Biochemist: The target is a lipoyl-binding domain-containing protein from Croceicoccus: MTAVVVPADLWDDGSTAVLGTWLFSDGEQVTEGAIIAEVMRDKASYEIAAPASGTLRTHVAEDDEIALGAAIGTIE

The starting antibody Fv, numbered sequentially along each chain, is: VH: EVQLVESGGGLVQPGGSLRLSCAASGFTFGEYVIHWVRQAPGKGLEWVAKIDVDDGETYYADSVKGRFTISADTSKNTAYLQMNSLRAEDTAVYYCSRSRERLLSGKLDYWGQGTLVTVSS VL: DIQMTQSPSSLSASVGDRVTITCRASQDIKYYVAWYQQKPGKAPKLLIYSTRKLKSGVPSRFSGSRSGTDFTLTISSLQPEDFATYYCQQAGHNYPWTFGQGTKVEIK

A model of the two together, with the target as the first chain:
Amino acid sequence: MTAVVVPADLWDDGSTAVLGTWLFSDGEQVTEGAIIAEVMRDKASYEIAAPASGTLRTHVAEDDEIALGAAIGTIE
Amino acid sequence: EVQLVESGGGLVQPGGSLRLSCAASGFTFGEYVIHWVRQAPGKGLEWVAKIDVDDGETYYADSVKGRFTISADTSKNTAYLQMNSLRAEDTAVYYCSRSRERLLSGKLDYWGQGTLVTVSS
Amino acid sequence: DIQMTQSPSSLSASVGDRVTITCRASQDIKYYVAWYQQKPGKAPKLLIYSTRKLKSGVPSRFSGSRSGTDFTLTISSLQPEDFATYYCQQAGHNYPWTFGQGTKVEIK
Repeated sequence: MTAVVVPADLWDDGSTAVLGTWLFSDGEQVTEGAIIAEVMRDKASYEIAAPASGTLRTHVAEDDEIALGAAIGTIE
Repeated sequence: EVQLVESGGGLVQPGGSLRLSCAASGFTFGEYVIHWVRQAPGKGLEWVAKIDVDDGETYYADSVKGRFTISADTSKNTAYLQMNSLRAEDTAVYYCSRSRERLLSGKLDYWGQGTLVTVSS
Repeated sequence: DIQMTQSPSSLSASVGDRVTITCRASQDIKYYVAWYQQKPGKAPKLLIYSTRKLKSGVPSRFSGSRSGTDFTLTISSLQPEDFATYYCQQAGHNYPWTFGQGTKVEIK
């Protein structure tokens, strides 16, 4: 089981981020390296890649705020 | 409940002007981009203009640039499309719609029911 | 500007048929495609965004896929309420946003 975490280097100024889009739904199969989410911070958006292959479990909904370093989901 | 309601359409002669309104409710207006999309009778969809409500940034399709102006009034949760120098080819149903600002892959998730603009002599 | 070339312009199908509609982008647009359904006299409705993600409430018989610059909307088993016109749209961070010309799906 691998956590899906927004990389800390996307947080240059300490602001919070928002989950913009899940490209895969809870329970879907993902392949390592596939883009699975968009995260918005300040004036920019970032693609989040799957850290492993497996079943995606989403922990946050679209438009939810995300704290620095928080897991937004897991790969089982 | 997210709603977008267009108004202000009507019959106008070529060279005339109209102002369309898009009244928004059920969401935080300043977090969205408002779009106008039009559809000529029997034809497909044509994107017209957008305004980012937060910073006022606009963009226009070449077909309307210089003639149409999009604006927003955050105190009224309303966007406007000022249409000047109207031509017969501007005849269409005009829809307003919204997208979440700053998404890499956008989407027009809610649409109004449209308002008809007819440009005819 | 990015052109979206949609095919076919119309098709006839029966309830239960598998229907496939294709859009080709004039340049690479990654996954930045949305699909809309429109019935006569009504506003378009979002079906799919980001190439494959279904909007909440959209039946699972709708799906989207991508191969390079070719994007496909599939209806796995056509239902009576699915007779409509469908539009693809390029919706990236470059404006203007552009639509395909539409595909009318009619009763055979």

Structural biologist: All the structures and binding outcomes here are computed predictions, not experimental measurements.

Biochemist: Does the heavy-chain Lys107→Thr variant retain less affinity than the starting design?

Structural biologist: Yes, it is predicted to retain less. Lys107, in CDR-H3, forms a salt bridge with the target's Glu62. Threonine is short and uncharged and makes no lasting contact, so the lost bridge is the likely cost.

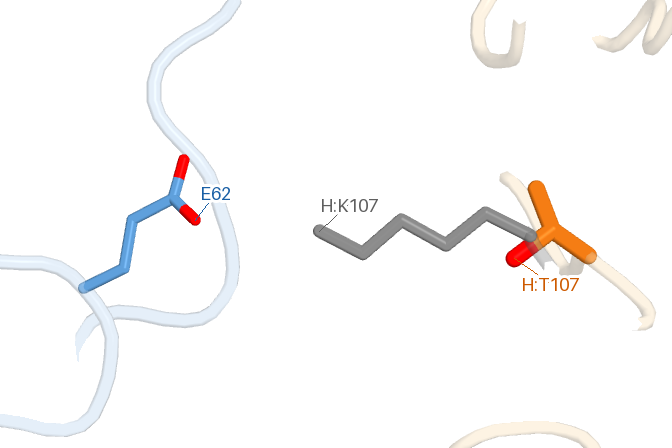
Heavy-chain Lys107→Thr near Glu62, with the old side chain gray, the new one orange and the target blue. Throughout, dashed lines are the polar contacts of just the one model drawn; the text counts only contacts that most of the models share.

Biochemist: Would light-chain Ser50→Trp make the binder better?

Structural biologist: Probably not; the prediction looks worse. Ser50, in CDR-L2, only grazes the target's Thr21 and Leu23. Tryptophan may be too bulky there, but its placement is too uncertain to tell.

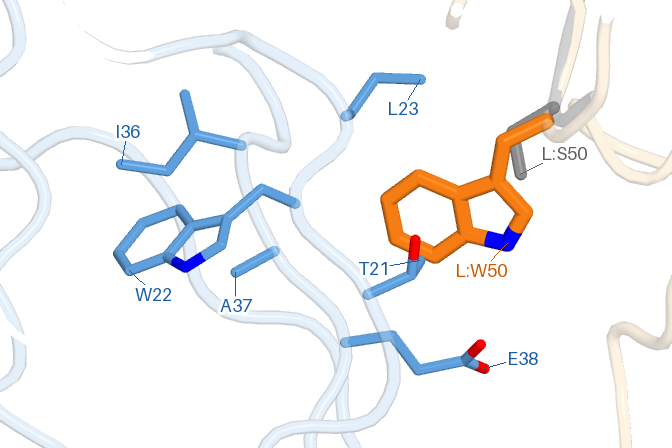
Light-chain Ser50→Trp with target Thr21, Trp22, Leu23 and Glu38.

Biochemist: Does light-chain Tyr31→His reduce binding?

Structural biologist: Yes, it reduces predicted binding. Tyr31, in CDR-L1, rests against the target's Leu23, Glu38 and Glu47 and hydrogen-bonds to both glutamates. Histidine keeps the Leu23 packing and the Glu38 bond but seems too short to reach Glu47. A new salt bridge from heavy-chain Asp55 to the target's Lys43 doesn't compensate.

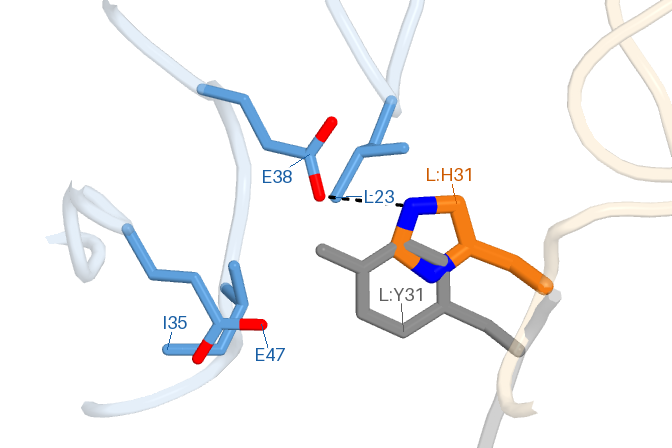
Light-chain Tyr31→His with target Leu23, Glu38 and Glu47.

Biochemist: What would you anticipate from light-chain Tyr49→Val?

Structural biologist: A decline in predicted binding. This framework tyrosine lies against the target's Thr21 and hydrogen-bonds to Glu62. Valine, with no ring or hydroxyl, just brushes Thr21, which probably outweighs new packing between heavy-chain Arg102 and the target's Asp42.

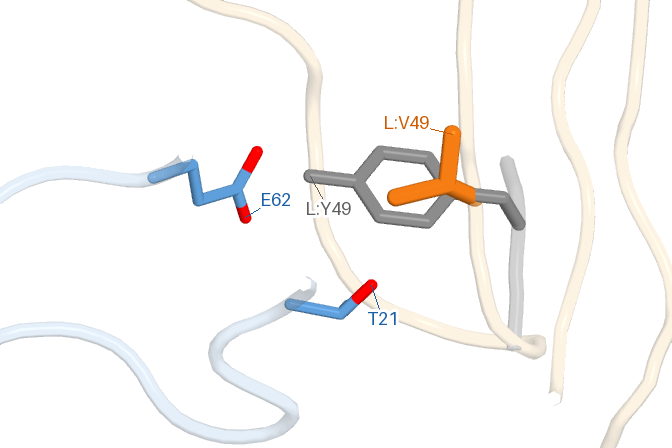
Light-chain Tyr49→Val with target Thr21 and Glu62.

Biochemist: Does heavy-chain Leu104→Ile/light-chain Tyr31→Gln retain less affinity than the best design so far?

Structural biologist: Yes, far less, by prediction. Leu104, in CDR-H3, fits against the target's Glu38, Ser45 and Glu47, and its backbone hydrogen-bonds to Glu38. Both swaps therefore alter residues that hold the same two glutamates. Neither replacement can be placed reliably, and I can't divide the blame.

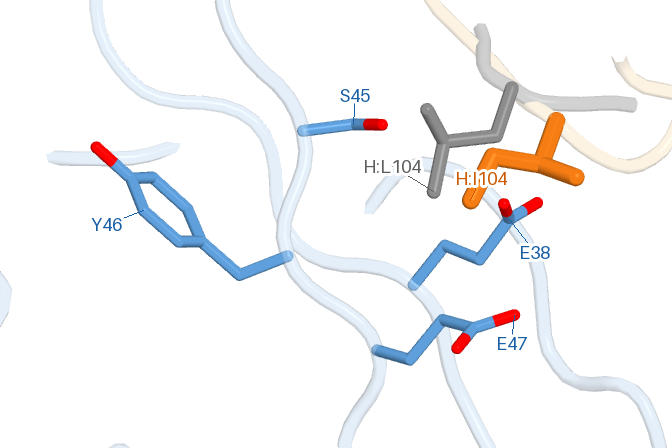
Heavy-chain Leu104→Ile with target Glu38, Ser45, Tyr46 and Glu47.

Biochemist: Would heavy-chain Arg100→Gln/Arg102→His improve the binder?

Structural biologist: Probably not; it looks worse in the model. In CDR-H3, Arg100 lies against the target's Met40 and forms a salt bridge with Asp63, while Arg102 leans on Lys43 and hydrogen-bonds through its backbone to Ser45. Glutamine cannot make that bridge, but the pose is uncertain and either swap could be responsible.

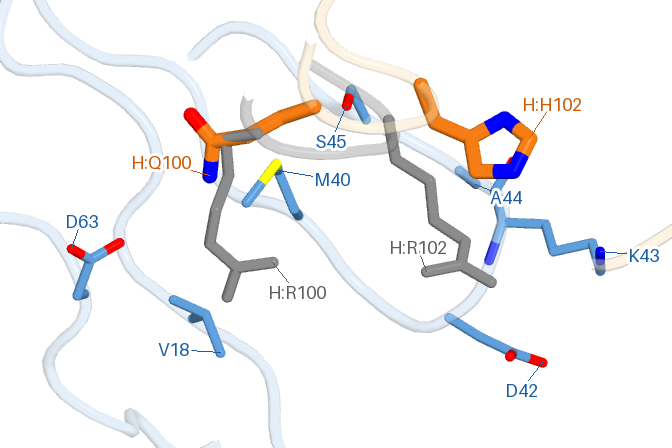
Heavy-chain Arg100→Gln/Arg102→His with target Met40, Lys43, Ser45 and Asp63.

Biochemist: Does heavy-chain Arg100→Ile/Glu101→Gln weaken binding?

Structural biologist: Yes, it is expected to. Ile100 holds neither the target's Met40 nor Asp63. Its neighbor Glu101 only skims Met40, whereas Gln101 settles against Lys43, and heavy-chain Asp55 gains a bridge to that lysine. I suspect the missing arginine, though this pair doesn't isolate it.

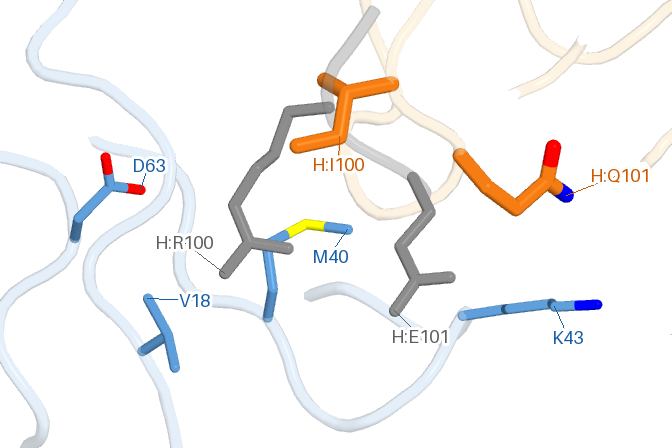
Heavy-chain Arg100→Ile/Glu101→Gln with target Met40, Lys43 and Asp63.

Biochemist: What do you expect from heavy-chain Leu103→Phe/light-chain Tyr49→Leu?

Structural biologist: A drop in computed binding. Leu103, in CDR-H3, nestles against the target's Gly20 and Met40; the larger phenylalanine leaves that patch and merely brushes Lys43 and Ser45. Leu49 loses the tyrosine's hold on the target's Thr21 and Glu62. Both losses could contribute.

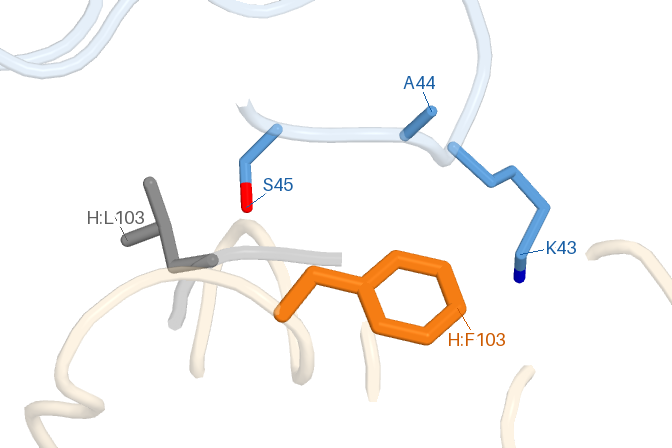
Heavy-chain Leu103→Phe with target Lys43, Ala44 and Ser45, the old binder overlaid on the new pose.

Biochemist: Does heavy-chain Arg100→Asn on its own leave less affinity?

Structural biologist: Yes, less is predicted. The short, neutral asparagine loses the target's Met40 and Asp63, and light-chain Tyr49 lets go of Glu62. Heavy-chain Arg102 moves onto Met40 and light-chain Lys53 bonds to Thr21, but these apparently can't replace Arg100's reach and charge.

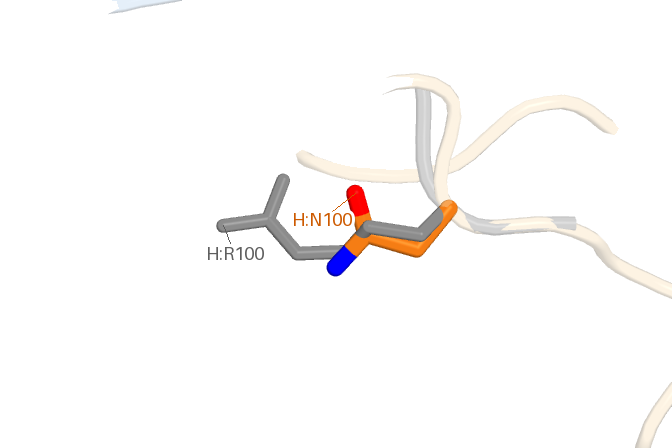
Heavy-chain Arg100→Asn, with the old binder overlaid on the new pose and no target residue near enough to draw.

Biochemist: Would heavy-chain Arg100→Tyr make a better binder?

Structural biologist: Probably not; it is predicted to be far worse. A rigid, neutral ring cannot form the salt bridge to the target's Asp63. Without a dependable pose, the contacts don't explain why the fall is so steep.

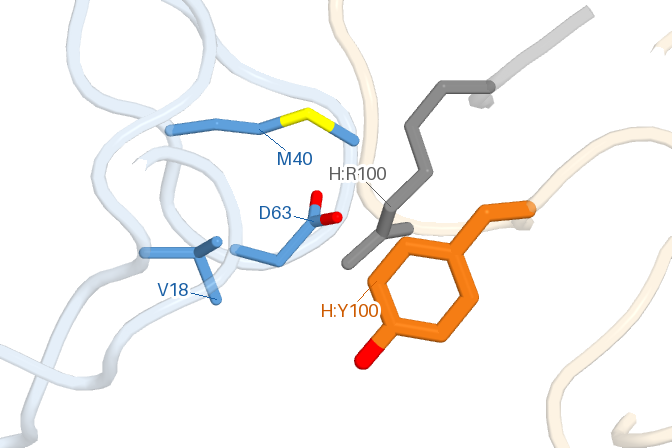
Heavy-chain Arg100→Tyr with target Val18, Met40 and Asp63.

Biochemist: Does heavy-chain Leu103→Phe/light-chain Tyr31→Pro reduce binding?

Structural biologist: Yes, in the model it does. Phe103 only grazes the target's Glu38 and Met40. Pro31 still touches Leu23 but has no hydrogen-bond donor for Glu38 or Glu47. Light-chain Tyr49 also loses its bond to Glu62, although heavy-chain Asp55 gains a bridge to Lys43. Either swap could account for the decline.

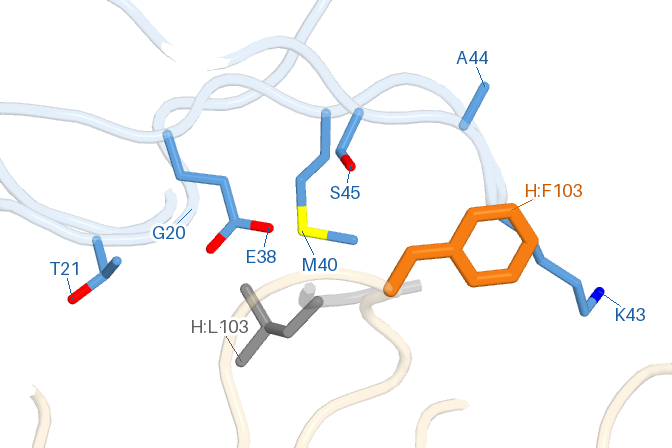
Heavy-chain Leu103→Phe with target Gly20, Glu38, Met40 and Lys43.

Biochemist: What outcome would you anticipate for heavy-chain Arg100→Glu?

Structural biologist: Weaker predicted binding. Glutamate makes no stable contact, and the target's Asp63 would tend to repel it. As with asparagine, heavy-chain Arg102 takes up Met40 and light-chain Tyr49 loses its Glu62 bond. The starting design remains the best so far.

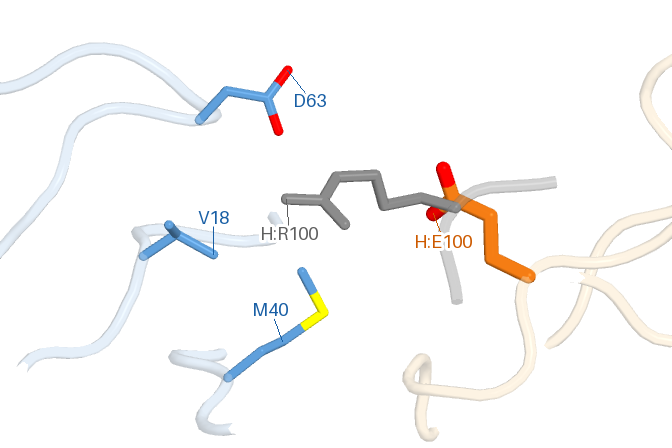
Heavy-chain Arg100→Glu with target Val18, Met40 and Asp63.

Biochemist: Does heavy-chain Lys107→Arg retain less affinity than that design?

Structural biologist: No, it is predicted to hold more. Arginine keeps the salt bridge to the target's Glu62 and adds hydrogen bonds to Thr21 and the Gly20 backbone. Its broad guanidinium group can serve several partners at once, which plausibly puts it ahead of lysine, while threonine reaches none. This swap is carried forward.

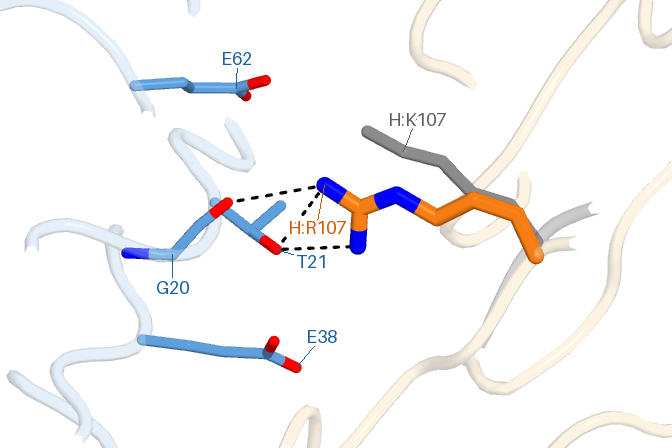
Heavy-chain Lys107→Arg with target Gly20, Thr21, Glu38 and Glu62.

Biochemist: Would adding heavy-chain Arg102→Tyr make the binder better?

Structural biologist: Probably, yes, going by the prediction. In the best design so far, Arg102 hydrogen-bonds to the backbone of the target's Asp42 but puts its positive charge beside Lys43. Tyrosine gives up that bond while keeping the Lys43 packing and the backbone bond to Ser45. Heavy-chain Asp54, in CDR-H2, also regains a salt bridge to Lys43 that it has in the starting design. Relief of charge repulsion is the likely benefit, and Tyr102 stays.

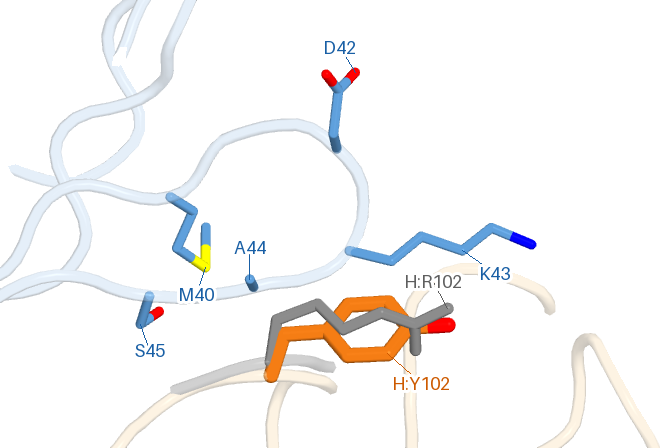
Heavy-chain Arg102→Tyr with target Asp42, Lys43 and Ser45.

Biochemist: Does heavy-chain Ser105→Lys reduce binding?

Structural biologist: Yes, predicted binding falls sharply. Ser105, in CDR-H3, hydrogen-bonds through its backbone to the target's Glu38. Lysine bonds to Ser45 instead, and the binder shifts: heavy-chain Tyr102 loses its bond to Ser45, and Leu104 comes off Glu38 and Ser45. New bridges from heavy-chain Asp52 and Asp55 to Lys43, and a bond from light-chain Tyr32 to Glu38, don't make up for it. The long side chain seems to unseat the loop, so Ser105 is kept.

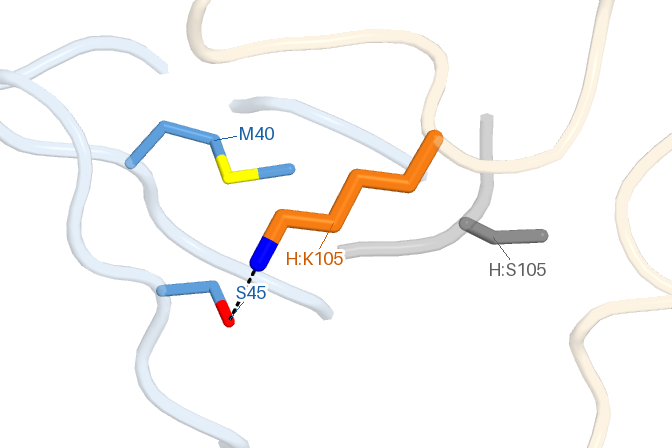
Heavy-chain Ser105→Lys with target Met40 and Ser45, the old binder overlaid on the new pose.

Biochemist: What would you expect from heavy-chain Leu103→Ile/light-chain Tyr31→Arg?

Structural biologist: An improvement in predicted binding. Ile103 keeps the target's Met40 but loses Gly20. Arg31 stays against Leu23 and turns the tyrosine's hydrogen bonds with Glu38 and Glu47 into salt bridges. Heavy-chain Ser105 gains another hydrogen bond to Glu38, while light-chain Lys30 loses its bridge to Glu47. A long cation suits those paired acids, but neither swap appears alone, so the credit belongs to the pair. Both are kept.

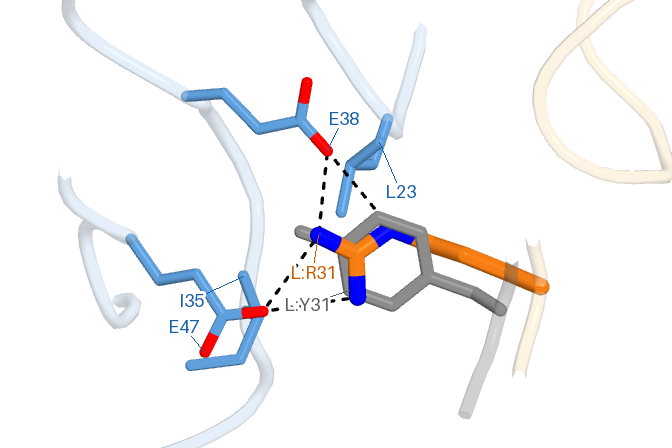
Light-chain Tyr31→Arg with target Leu23, Glu38 and Glu47.

Biochemist: Which design is best overall?

Structural biologist: The one with heavy-chain Arg102→Tyr/Leu103→Ile/Lys107→Arg and light-chain Tyr31→Arg. It is predicted to bind far better than the start, with a confidently modelled interface.

Its sequence is: VH: EVQLVESGGGLVQPGGSLRLSCAASGFTFGEYVIHWVRQAPGKGLEWVAKIDVDDGETYYADSVKGRFTISADTSKNTAYLQMNSLRAEDTAVYYCSRSREYILSGRLDYWGQGTLVTVSS VL: DIQMTQSPSSLSASVGDRVTITCRASQDIKRYVAWYQQKPGKAPKLLIYSTRKLKSGVPSRFSGSRSGTDFTLTISSLQPEDFATYYCQQAGHNYPWTFGQGTKVEIK

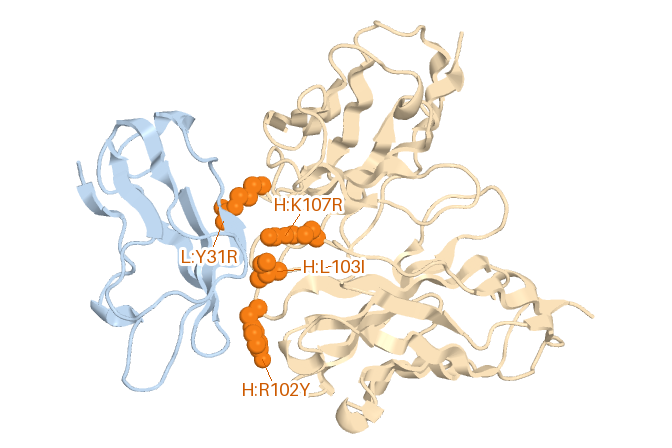
The final complex, with the target pale blue, the binder pale orange and the changed side chains as orange spheres.

Biochemist: So what does this target want from a binder?

Structural biologist: The predictions favor long, positive side chains facing its acids: heavy-chain Arg100 at Asp63, heavy-chain Arg107 at Glu62, and light-chain Arg31 at Glu38 and Glu47. Light-chain Arg52 and Lys53 add bridges to Glu28 and Glu62, plus hydrogen bonds to the target's backbone. The target's Lys43 calls for the reverse, with neutral heavy-chain Tyr102 against it and acidic Asp54 pairing with it.

They also favor a closely fitted CDR-H3, with an aliphatic residue at heavy-chain 103 on the target's Met40, Leu104 against Glu38 and Ser45, and a small Ser105 bonding to Glu38. Light-chain Tyr49 supplies a ring for Thr21 and a hydroxyl for Glu62.

They argue against replacing heavy-chain Arg100, putting a short, neutral residue at heavy-chain 107, or losing the reach of light-chain 31 and 49. Extra bulk looks unfavorable at light-chain 50 and heavy-chain 105, and possibly at heavy-chain 103, though phenylalanine appears there only alongside other swaps. Even on this acidic surface, positive charge seems to help only where it meets an acid without displacing the loop.